# Side-chain substitutions in an antibody Fv directed at a virginiamycin B lyase family protein

The target was a virginiamycin B lyase family protein from Micromonosporaceae, possibly a single domain of it. The site comprised several β-strands, their adjoining loops and the N-terminal segment.

Target sequence: MVLKGRPHAVAADTDGGCWVTLWGSAQLARITADGDVTLHQLPGREPHGLWVEDRLVWVAMETGSVVAVDK

Starting Fv sequence: VH: QVQLQESGPGLVKPSETLSLTCTVSGGSLYLYFWSWIRQPPGKGLEWIGYIFQKALMNYNPSLKSRVTISVDTAKNQFSLNLNSVTAADTAVYYCARHGQDDGGGQSNIFGFDVWGQGTPVTVSS VL: DIVMTQSPLSLPVTPGEPASMSCRSSQSLLFSRDDSLLDWYLQKPGQSPQLLIYLASKRASGVSDRFSGSGSGTNFTLKISRVEAEDVGVYYCMQSYDDLLTFGPGTKVDIK

Co-folded model of the target and the binder:
Amino acid sequence: MVLKGRPHAVAADTDGGCWVTLWGSAQLARITADGDVTLHQLPGREPHGLWVEDRLVWVAMETGSVVAVDK
Amino acid sequence: QVQLQESGPGLVKPSETLSLTCTVSGGSLYLYFWSWIRQPPGKGLEWIGYIFQKALMNYNPSLKSRVTISVDTAKNQFSLNLNSVTAADTAVYYCARHGQDDGGGQSNIFGFDVWGQGTPVTVSS
Amino acid sequence: DIVMTQSPLSLPVTPGEPASMSCRSSQSLLFSRDDSLLDWYLQKPGQSPQLLIYLASKRASGVSDRFSGSGSGTNFTLKISRVEAEDVGVYYCMQSYDDLLTFGPGTKVDIK
């Protein structure tokens, strides 16, 4: 997949996958260990930080909100 | 300590494909962005592209029609293919790792904190 | 494309004295309130580039505190507080704000 969203932050998941904030496009990418990509459009702009939990991924937006994304 | 080593042919004929491999030792490919950069003789640096987790690729628009970057996780390697080469593709080719700053449960990506030694490639008949 | 420029292109230096060089971008590199996505690299003769400064002002691991980066937005400065002979080489700035990563043309530092 050709990326067009300027990645900023990465965090591991327990299954060998990971999560990436795409700051430039206001998205969150989930990438499986096999390389499958799922994109989540975020409400707001400029995702900056993320935290991966058992059921949720939390994203801090530079616009001041915290968004929860179901895994 | 993470070390990167480029390998591949030093001489490639015009119109053929340039293929290079970067072998990573002392660390894993996991969770890092990996780039190729080149430097023509006596000139500056040109970023070619990066790959992340076998899945996310980004290429310099000037090269994107000819470039593919791939990962072999079993060998802890990533590779560059540049199709249809000309004399303009003569350069030293570097592989590099994007650095990460610890963000307290996440990592923030910045520029190239580890570089290979570089491998010279000449495109000539 | 974000065009990076550097001045001077050639910088003769004297060991023991300070040196300074500039990098400018055609667009703001400001990523957050305090961080600009600008790196500095040194390429010593016959060697690979090495990272000196990231996020405009943060020194990379193992880099001497003689090197300091400053600036924000579109104008950036690299300073060497006391030049040593090992500082000879070409200094490149690079931006990673955009999806297309671009380097400046380099400042070549030589001993006078």
């Amino acid at each position: 997949m050709v990326l067009k969203g300027r990645p900023h932050a990465v965090a591991a998941d327990t299954d060998g996958g990971c999560w990436v904030t795409l700051w430039g496009s206001a998205q969150l990418a989930r990438i499986t260990a096999d390389g499958d990509v799922t994109l989540h459009q975020l409400p707001g702009r400029e995702p900056h930080g993320l935290w991966v939990e058992d059921r949720l991924v939390w994203v801090a937006m530079e616009t001041g909100s915290v968004v929860a994304v179901d895994k | 300590q993470v070390q990167l080593q480029e390998s591949g042919p030093g001489l490639v004929k015009p119109s053929e494909t340039l293929s290079l491999t970067c072998t990573v030792s002392g660390g894993s490919l996991y969770l890092y962005f990996w780039s190729w950069i080149r430097q023509p003789p006596g000139k500056g640096l040109e970023w070619i592209g990066y790959i992340f987790q076998k899945a996310l690729m980004n290429y310099n628009p000037s090269l994107k029609s000819r470039v593919t970057i791939s990962v072999d996780t079993a060998k802890n390697q990533f590779s560059l293919n540049l199709n249809s080469v000309t004399a303009a593709d003569t350069a030293v080719y570097y592989c590099a790792r994007h650095g990460q700053d610890d963000g307290g449960g996440q990592s923030n990506i910045f520029g190239f904190d580890v570089w290979g030694q570089g491998t010279p490639v000449t495109v000539s008949s | 494309d974000i065009v990076m420029t550097q001045s001077p292109l050639s910088l003769p230096v004297t060991p023991g004295e300070p040196a300074s060089m500039s990098c400018r971008s055609s667009q703001s590199l400001l990523f957050s309130r305090d961080d600009s996505l600008l790196d500095w690299y040194l390429q010593k003769p016959g060697q690979s580039p090495q990272l000196l400064i990231y996020l405009a002002s943060k020194r990379a691991s193992g880099v001497s505190d003689r090197f300091s980066g400053s600036g924000s937005g579109t104008n950036f400065t690299l300073k060497i507080s006391r030049v040593e002979a090992e500082d000879v080489g070409v200094y490149y700035c690079m931006q990673s704000y955009d999806d297309l990563l671009t380097f400046g043309p380099g400042t070549k530092v030589d001993i006078k």

All structures, and all gains, losses and neutral effects described here, were computed rather than measured. Antibody residues carry the prefix HC (heavy chain) or LC (light chain) and are numbered sequentially along each chain; unprefixed residues belong to the target. Each variant was built on, and compared with, the working design, the best obtained up to that point.

## The heavy-chain loops and the target strands

Benchmarked against the starting design, the variant with HC Tyr30→Val, HC Ala55→Pro and LC Phe31→Leu ranked far lower for predicted binding. It could not be placed reliably on the target. HC Tyr30 had hydrogen-bonded to the Gly17 backbone, HC Ala55 had paired with the Met1 backbone, and LC Phe31 had rested against His8, Trp23 and His48. Proline, rigid and lacking an amide hydrogen, may have disturbed the backbone pairing.

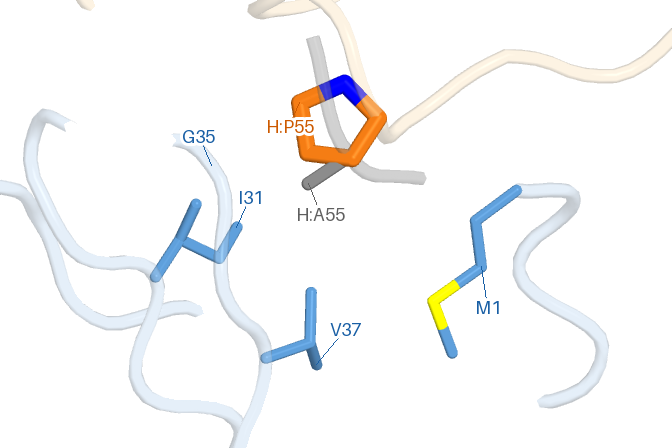
HC Ala55→Pro beside target Met1, Ile31, Gly35 and Val37, with the old side chain gray, the new one orange and target residues blue. Throughout, dashed lines are the polar contacts of just the one model drawn; some don't hold up in repeat predictions, and the text doesn't count them.

The variant combining HC Phe52→Tyr, HC Ser107→Ala and LC Tyr97→Glu behaved in the model as a severely compromised binder. Its position on the target was also uncertain. HC Phe52 had occupied a hydrophobic patch of Val10, Cys18, Val20 and Ile31, where an added hydroxyl might lack a partner. The other substitutions altered HC Ser107, backbone-bonded to Val10, and removed the LC Tyr97 ring from beside Trp23.

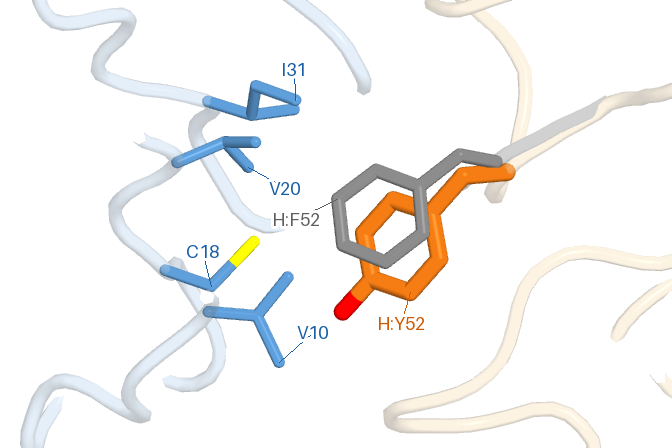
HC Phe52→Tyr, laid onto the earlier design's pose, with target Val10, Cys18, Val20 and Ile31.

With HC Gln106→Ser and HC Asn108→Asp, both in CDR-H3, the predicted interaction was reinforced. The serine kept the glutamine's hydrogen bond to the Leu50 backbone and lay against Leu50 instead of Ala9 and Gly49, while the aspartate added a hydrogen bond to His8. A shorter side chain may make the same backbone bond at less cost in flexibility. This variant became the working design.

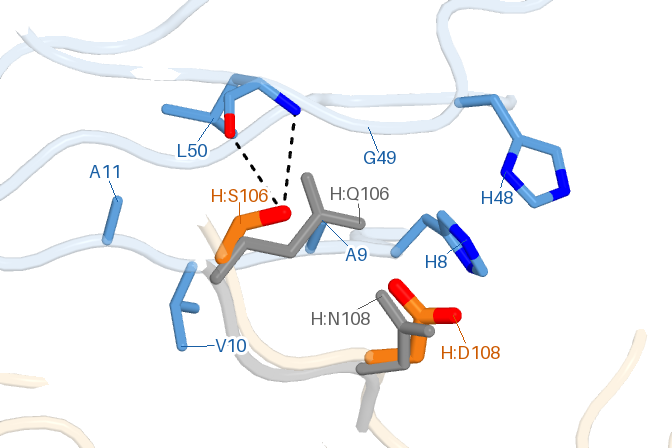
HC Gln106→Ser and HC Asn108→Asp with target His8, Ala9, Val10, Gly49 and Leu50.

Together, HC Leu31→Ser, HC Tyr50→Asp and HC Asn58→Gly appeared to impair predicted binding greatly. HC Leu31 had covered Val10, Ala12 and Cys18, a surface the serine only grazed. HC Asp50 formed a salt bridge with Arg6 but gave up the tyrosine's packing on Leu3 and Pro7, and HC position 58 lost a marginal contact with Leu3. The ion pair apparently could not repay the lost nonpolar burial.

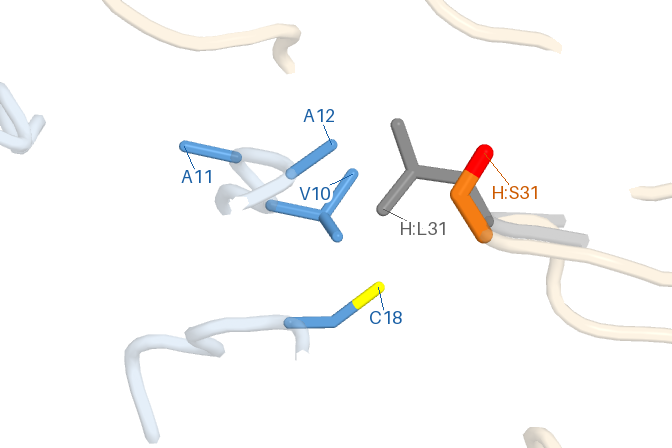
HC Leu31→Ser with target Val10, Ala11, Ala12 and Cys18.

Incorporating HC Leu56→Trp, HC Gln100→Tyr and LC Leu37→Gln was predicted to reduce affinity sharply. HC Leu56 had fitted among Met1, Leu3, Ile31 and Val37; the tryptophan hydrogen-bonded to the Leu3 backbone and lay toward Pro7, Val20 and Leu22, while HC Tyr50 lost Leu3 and Pro7. HC Tyr100 gained packing on Val10, and LC position 37 lost its contact with Arg6. The bulky indole may have displaced neighbouring antibody side chains.

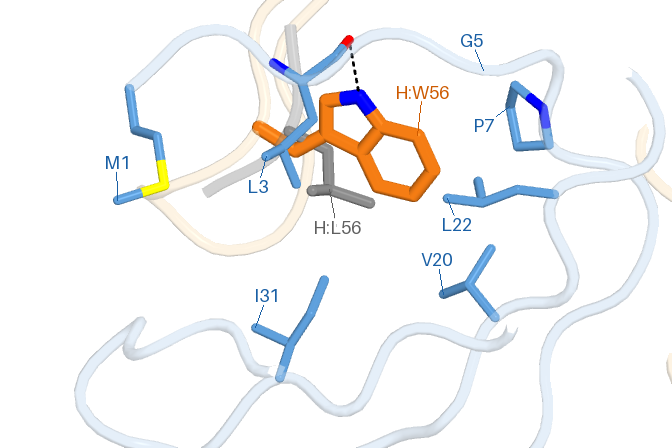
HC Leu56→Trp with target Met1, Leu3, Pro7, Val20, Leu22 and Ile31.

Against the working design, the variant with HC Phe33→Trp and LC Tyr97→Phe ranked far lower for computed binding. HC Trp33 kept Pro7 and reached Val20, and LC Phe97 still met Trp23. However, HC Leu31 and HC Ile109 both came away from Val10, and HC Gln53 from Ile31, suggesting that the larger ring crowded a closely fitted surface.

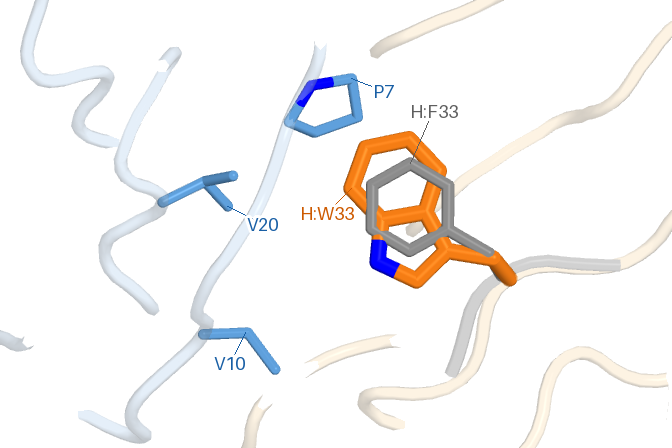
HC Phe33→Trp with target Pro7, Val10 and Val20.

## The N-terminal segment and the His8–Trp23 surface

The variant carrying HC Leu56→Asp, LC Tyr97→Thr and LC Asp99→Gly was modelled as a weaker binder. HC Asp56 contacted Leu3 and hydrogen-bonded to its backbone but lost Met1, Ile31 and Val37, nonpolar neighbours poorly suited to a carboxylate. In CDR-L3, the packing on Trp23 and the LC Asp99 hydrogen bond to the Arg6 backbone also disappeared.

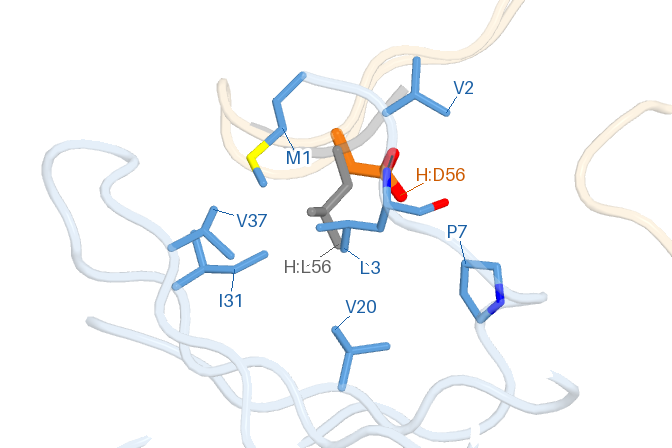
HC Leu56→Asp with target Met1, Leu3, Ile31 and Val37.

After LC Ser32→Ala and LC Asp99→Ser, the computed interaction was essentially undisturbed, and the working design was retained. LC Ser32 had only brushed His48 and Glu62, and the alanine still brushed Glu62. LC Ser99 lost the hydrogen bond to the Arg6 backbone, which therefore seemed dispensable in this setting.

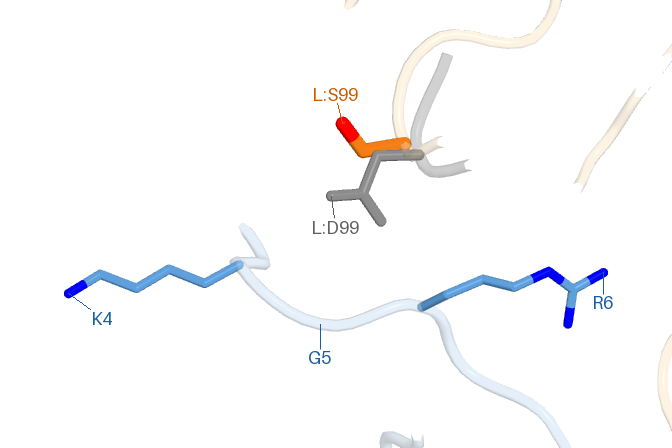
LC Asp99→Ser with target Lys4, Gly5 and Arg6.

HC Asp108→Asn with LC Phe31→Leu appeared to have little effect on predicted binding, and neither was kept. The asparagine stayed against His8 without the hydrogen bond, and the leucine preserved the phenylalanine's contacts with His8, Trp23 and His48. An aromatic ring thus seemed unnecessary at LC position 31. The result also hinted that HC Ser106 had contributed more than HC Asp108 to the earlier gain.

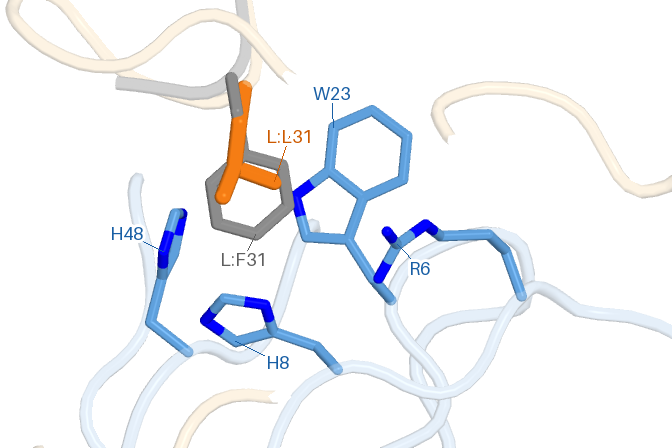
LC Phe31→Leu with target Arg6, His8, Trp23 and His48.

Introducing HC Ser106→Asn, HC Ile109→Ser and LC Phe31→Trp was expected to lower affinity substantially. The tryptophan kept the phenylalanine's partners, but neither new CDR-H3 residue made lasting contact. The hydrogen bond to Leu50 was lost, as were the packing of HC Ile109 on His8 and Val10 and its backbone pairing with His8. The branched side chain probably helped seat this loop against the strand.

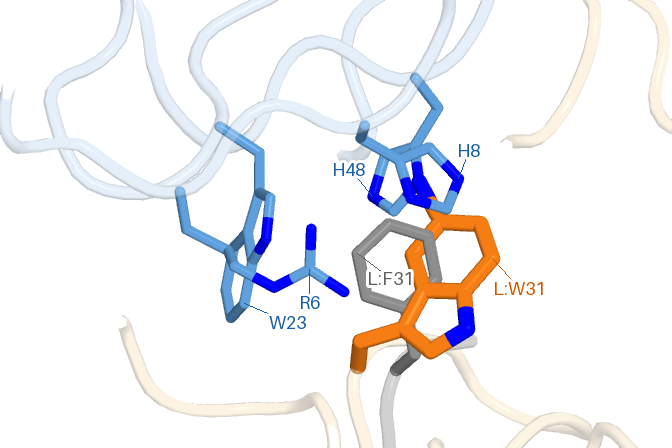
LC Phe31→Trp with target Arg6, His8, Trp23 and His48.

Relative to the working design, the variant with HC Ser106→Arg and HC Asp108→Gly ranked lower for predicted binding. The arginine left Leu50 and merely skimmed His8, Ala9 and Val10. The glycine paired with the His8 backbone, but HC Ser107 lost its backbone bond to Val10, and HC Ile109 its packing there. A long side chain near a flexible glycine may have shifted the loop.

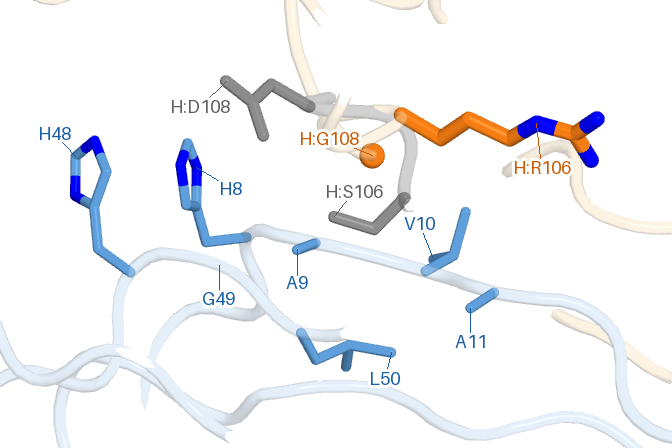
HC Ser106→Arg and HC Asp108→Gly with target His8, Ala9, Val10 and Leu50.

The variant with HC Phe52→Leu, HC Asp108→Glu and LC Phe31→Ile behaved computationally as a much poorer binder. HC Leu52 kept Val10 and Ile31 but no longer reached Cys18 or Val20, apparently underfilling the patch. HC Glu108 lost the hydrogen bond to His8, and LC Ile31 retained only Trp23. The HC Ser106 bond to Leu50 was also broken.

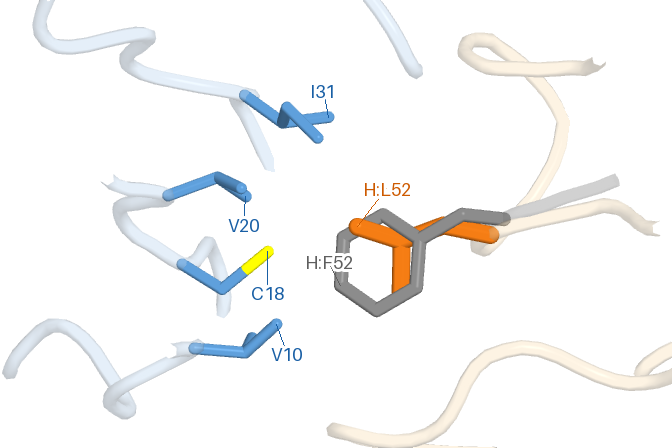
HC Phe52→Leu with target Val10, Cys18, Val20 and Ile31.

Through LC Phe31→Ile, LC Leu37→Ala and LC Tyr97→Arg, the modelled interaction was strengthened. Here the isoleucine kept His8 and Trp23, traded His48 for Arg6, and hydrogen-bonded to Trp23 through its backbone. LC Ala37 largely withdrew from Arg6, while LC Asp99 settled against Lys4 and Arg6. LC Arg97 replaced the tyrosine against Trp23, where a guanidinium group could plausibly stack on the indole. HC Asp108 lost contact with His8. No single substitution could be credited, and all three entered the working design.

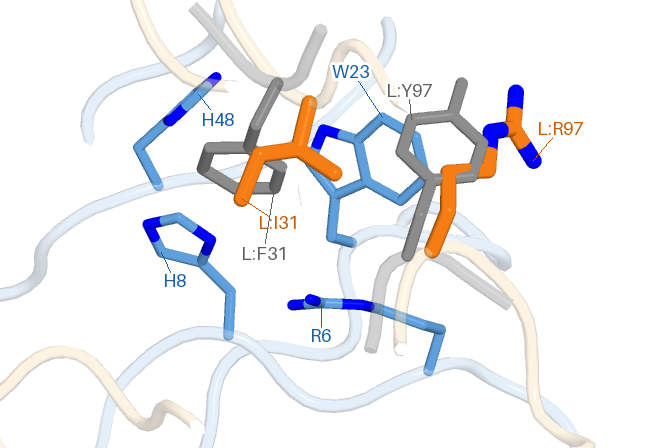
LC Phe31→Ile and LC Tyr97→Arg with target Arg6, His8, Trp23 and His48.

## The rim and the hydrophobic centre

HC Tyr30→Phe with HC Met57→Lys appeared to leave predicted binding about the same, and the pair was not adopted. The phenylalanine remained on Ala12 without the tyrosine's hydrogen bond to the Gly17 backbone, suggesting that the hydroxyl mattered little. HC position 57 paired with Met1 and Leu3 through main-chain atoms, which lysine supplied as well as methionine.

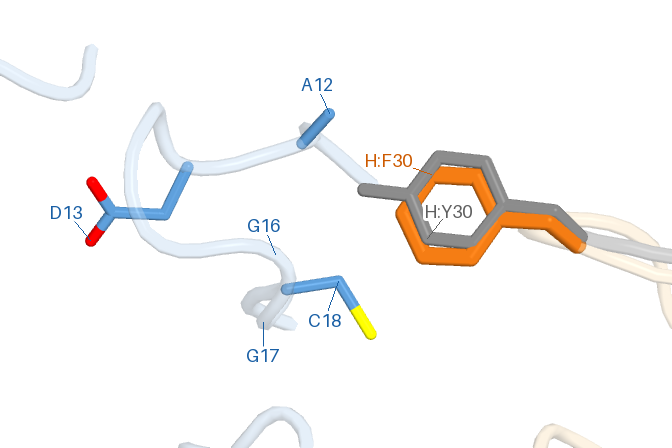
HC Tyr30→Phe with target Ala12, Gly16, Gly17 and Cys18.

Restoring the starting residues through HC Ser106→Gln and LC Ile31→Phe was predicted to reduce affinity. The glutamine kept the hydrogen bond to Leu50 but lay against Gly49 instead, and HC Leu31 lost Val10. The phenylalanine reproduced the isoleucine's contacts, and new hydrogen bonds formed from LC Arg33 to Glu62 and from LC Ser96 to Arg6. This again suggested, without isolating it, a preference for serine at HC position 106.

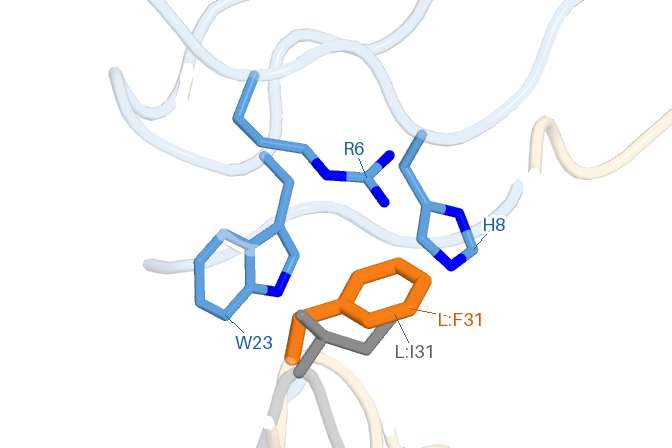
LC Ile31→Phe with target Arg6, His8 and Trp23.

Compared with the working design, the variant with HC Tyr50→Arg and LC Arg33→Gly ranked lower for modelled binding. HC Arg50 still contacted Pro7, and the LC Gly33 backbone hydrogen-bonded to Glu62, which the arginine had scarcely reached. LC Asp99, however, lost its hold on Arg6. The contacts did not clearly explain the decline, although an aromatic face may suit a proline ring better than arginine does.

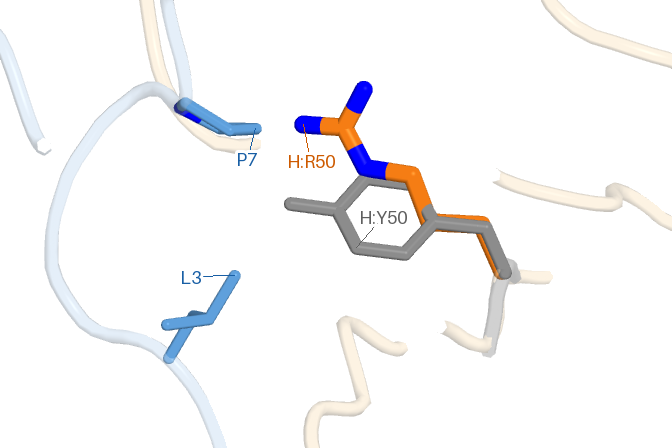
HC Tyr50→Arg with target Leu3 and Pro7.

The variant combining HC Phe52→Gly, HC Gln100→Ile and LC Ser96→Gln was predicted to be a compromised binder. Glycine vacated the hydrophobic patch, while HC Ile100 gained Val10, and HC Phe33 and HC Leu56 reached Val20. LC Gln96 preserved the backbone hydrogen bond to Arg6. Neighbouring side chains may have partly filled the gap, which could explain a milder loss than in the variant containing HC Leu52.

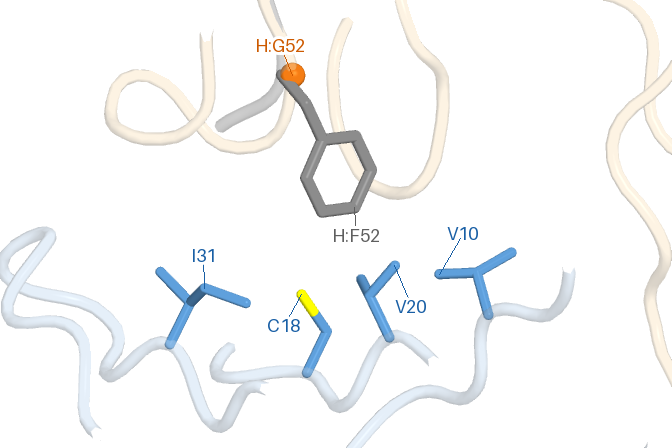
HC Phe52→Gly with target Val10, Cys18, Val20 and Ile31.

With HC Tyr50→Leu and HC Gly105→Asn, the predicted interaction was undermined. The leucine lost Pro7 and only grazed Leu3. The asparagine rested on Trp51, which the glycine had touched lightly, and LC Asp99 lost Lys4. The new contact at the rim apparently did not compensate for removing the ring from Pro7.

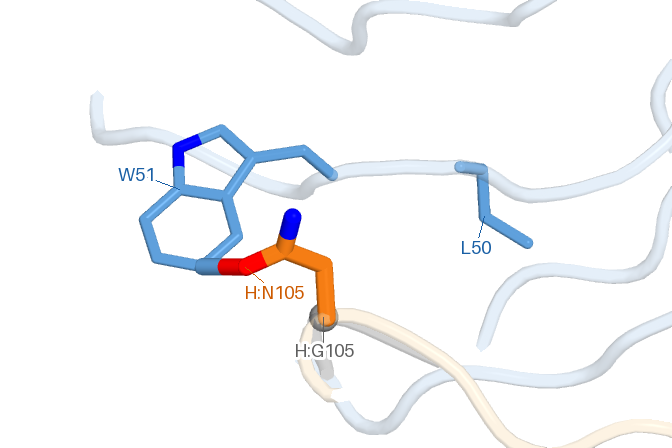
HC Gly105→Asn with target Leu50 and Trp51.

## The resulting interface

The best design overall carried HC Gln106→Ser, HC Asn108→Asp, LC Phe31→Ile, LC Leu37→Ala and LC Tyr97→Arg. It ranked far above the starting design for predicted binding, and its interface was modelled with confidence.

Final Fv sequence: VH: QVQLQESGPGLVKPSETLSLTCTVSGGSLYLYFWSWIRQPPGKGLEWIGYIFQKALMNYNPSLKSRVTISVDTAKNQFSLNLNSVTAADTAVYYCARHGQDDGGGSSDIFGFDVWGQGTPVTVSS VL: DIVMTQSPLSLPVTPGEPASMSCRSSQSLLISRDDSALDWYLQKPGQSPQLLIYLASKRASGVSDRFSGSGSGTNFTLKISRVEAEDVGVYYCMQSRDDLLTFGPGTKVDIK

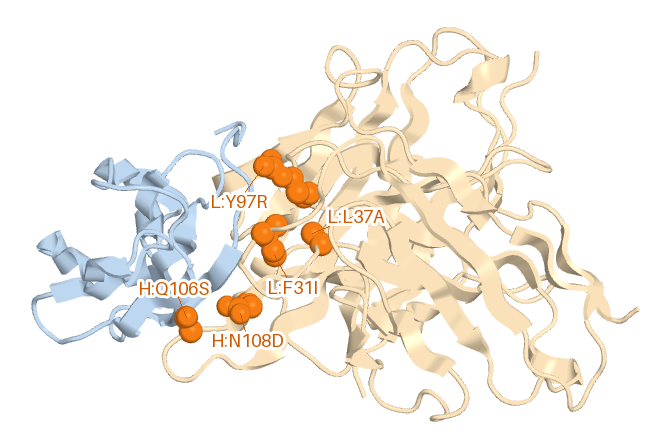
The whole final complex, with the target pale blue, the Fv pale orange and side chains differing from the start as orange spheres.

Because substitutions were always made in groups, preferences at single positions remained inferences. The predictions favored a closely fitted hydrophobic centre: HC Phe52 over Val10, Cys18, Val20 and Ile31, flanked by leucines at HC positions 31 and 56, with HC Phe33 and HC Tyr50 on Pro7. Backbone pairing framed this centre, joining HC Ala55 and HC Met57 to the target's N-terminus and HC Ser107 and HC Ile109 to the His8–Val10 strand. The models also favored a branched nonpolar side chain at HC position 109 and serine at HC position 106, bonded to the Leu50 backbone.

Around Arg6, His8 and Trp23, the favored combination was LC Ile31, LC Ala37 and LC Arg97, although LC position 31 accepted other nonpolar residues of similar size. The HC Tyr30 hydroxyl and the side chains of HC Met57, HC Asp108 and LC Asp99 appeared replaceable. The predictions disfavored tryptophan at HC positions 33 and 56, smaller or more polar residues in the hydrophobic centre, proline in the backbone-paired part of CDR-H2, and any trade of buried nonpolar surface for an isolated hydrogen bond or salt bridge.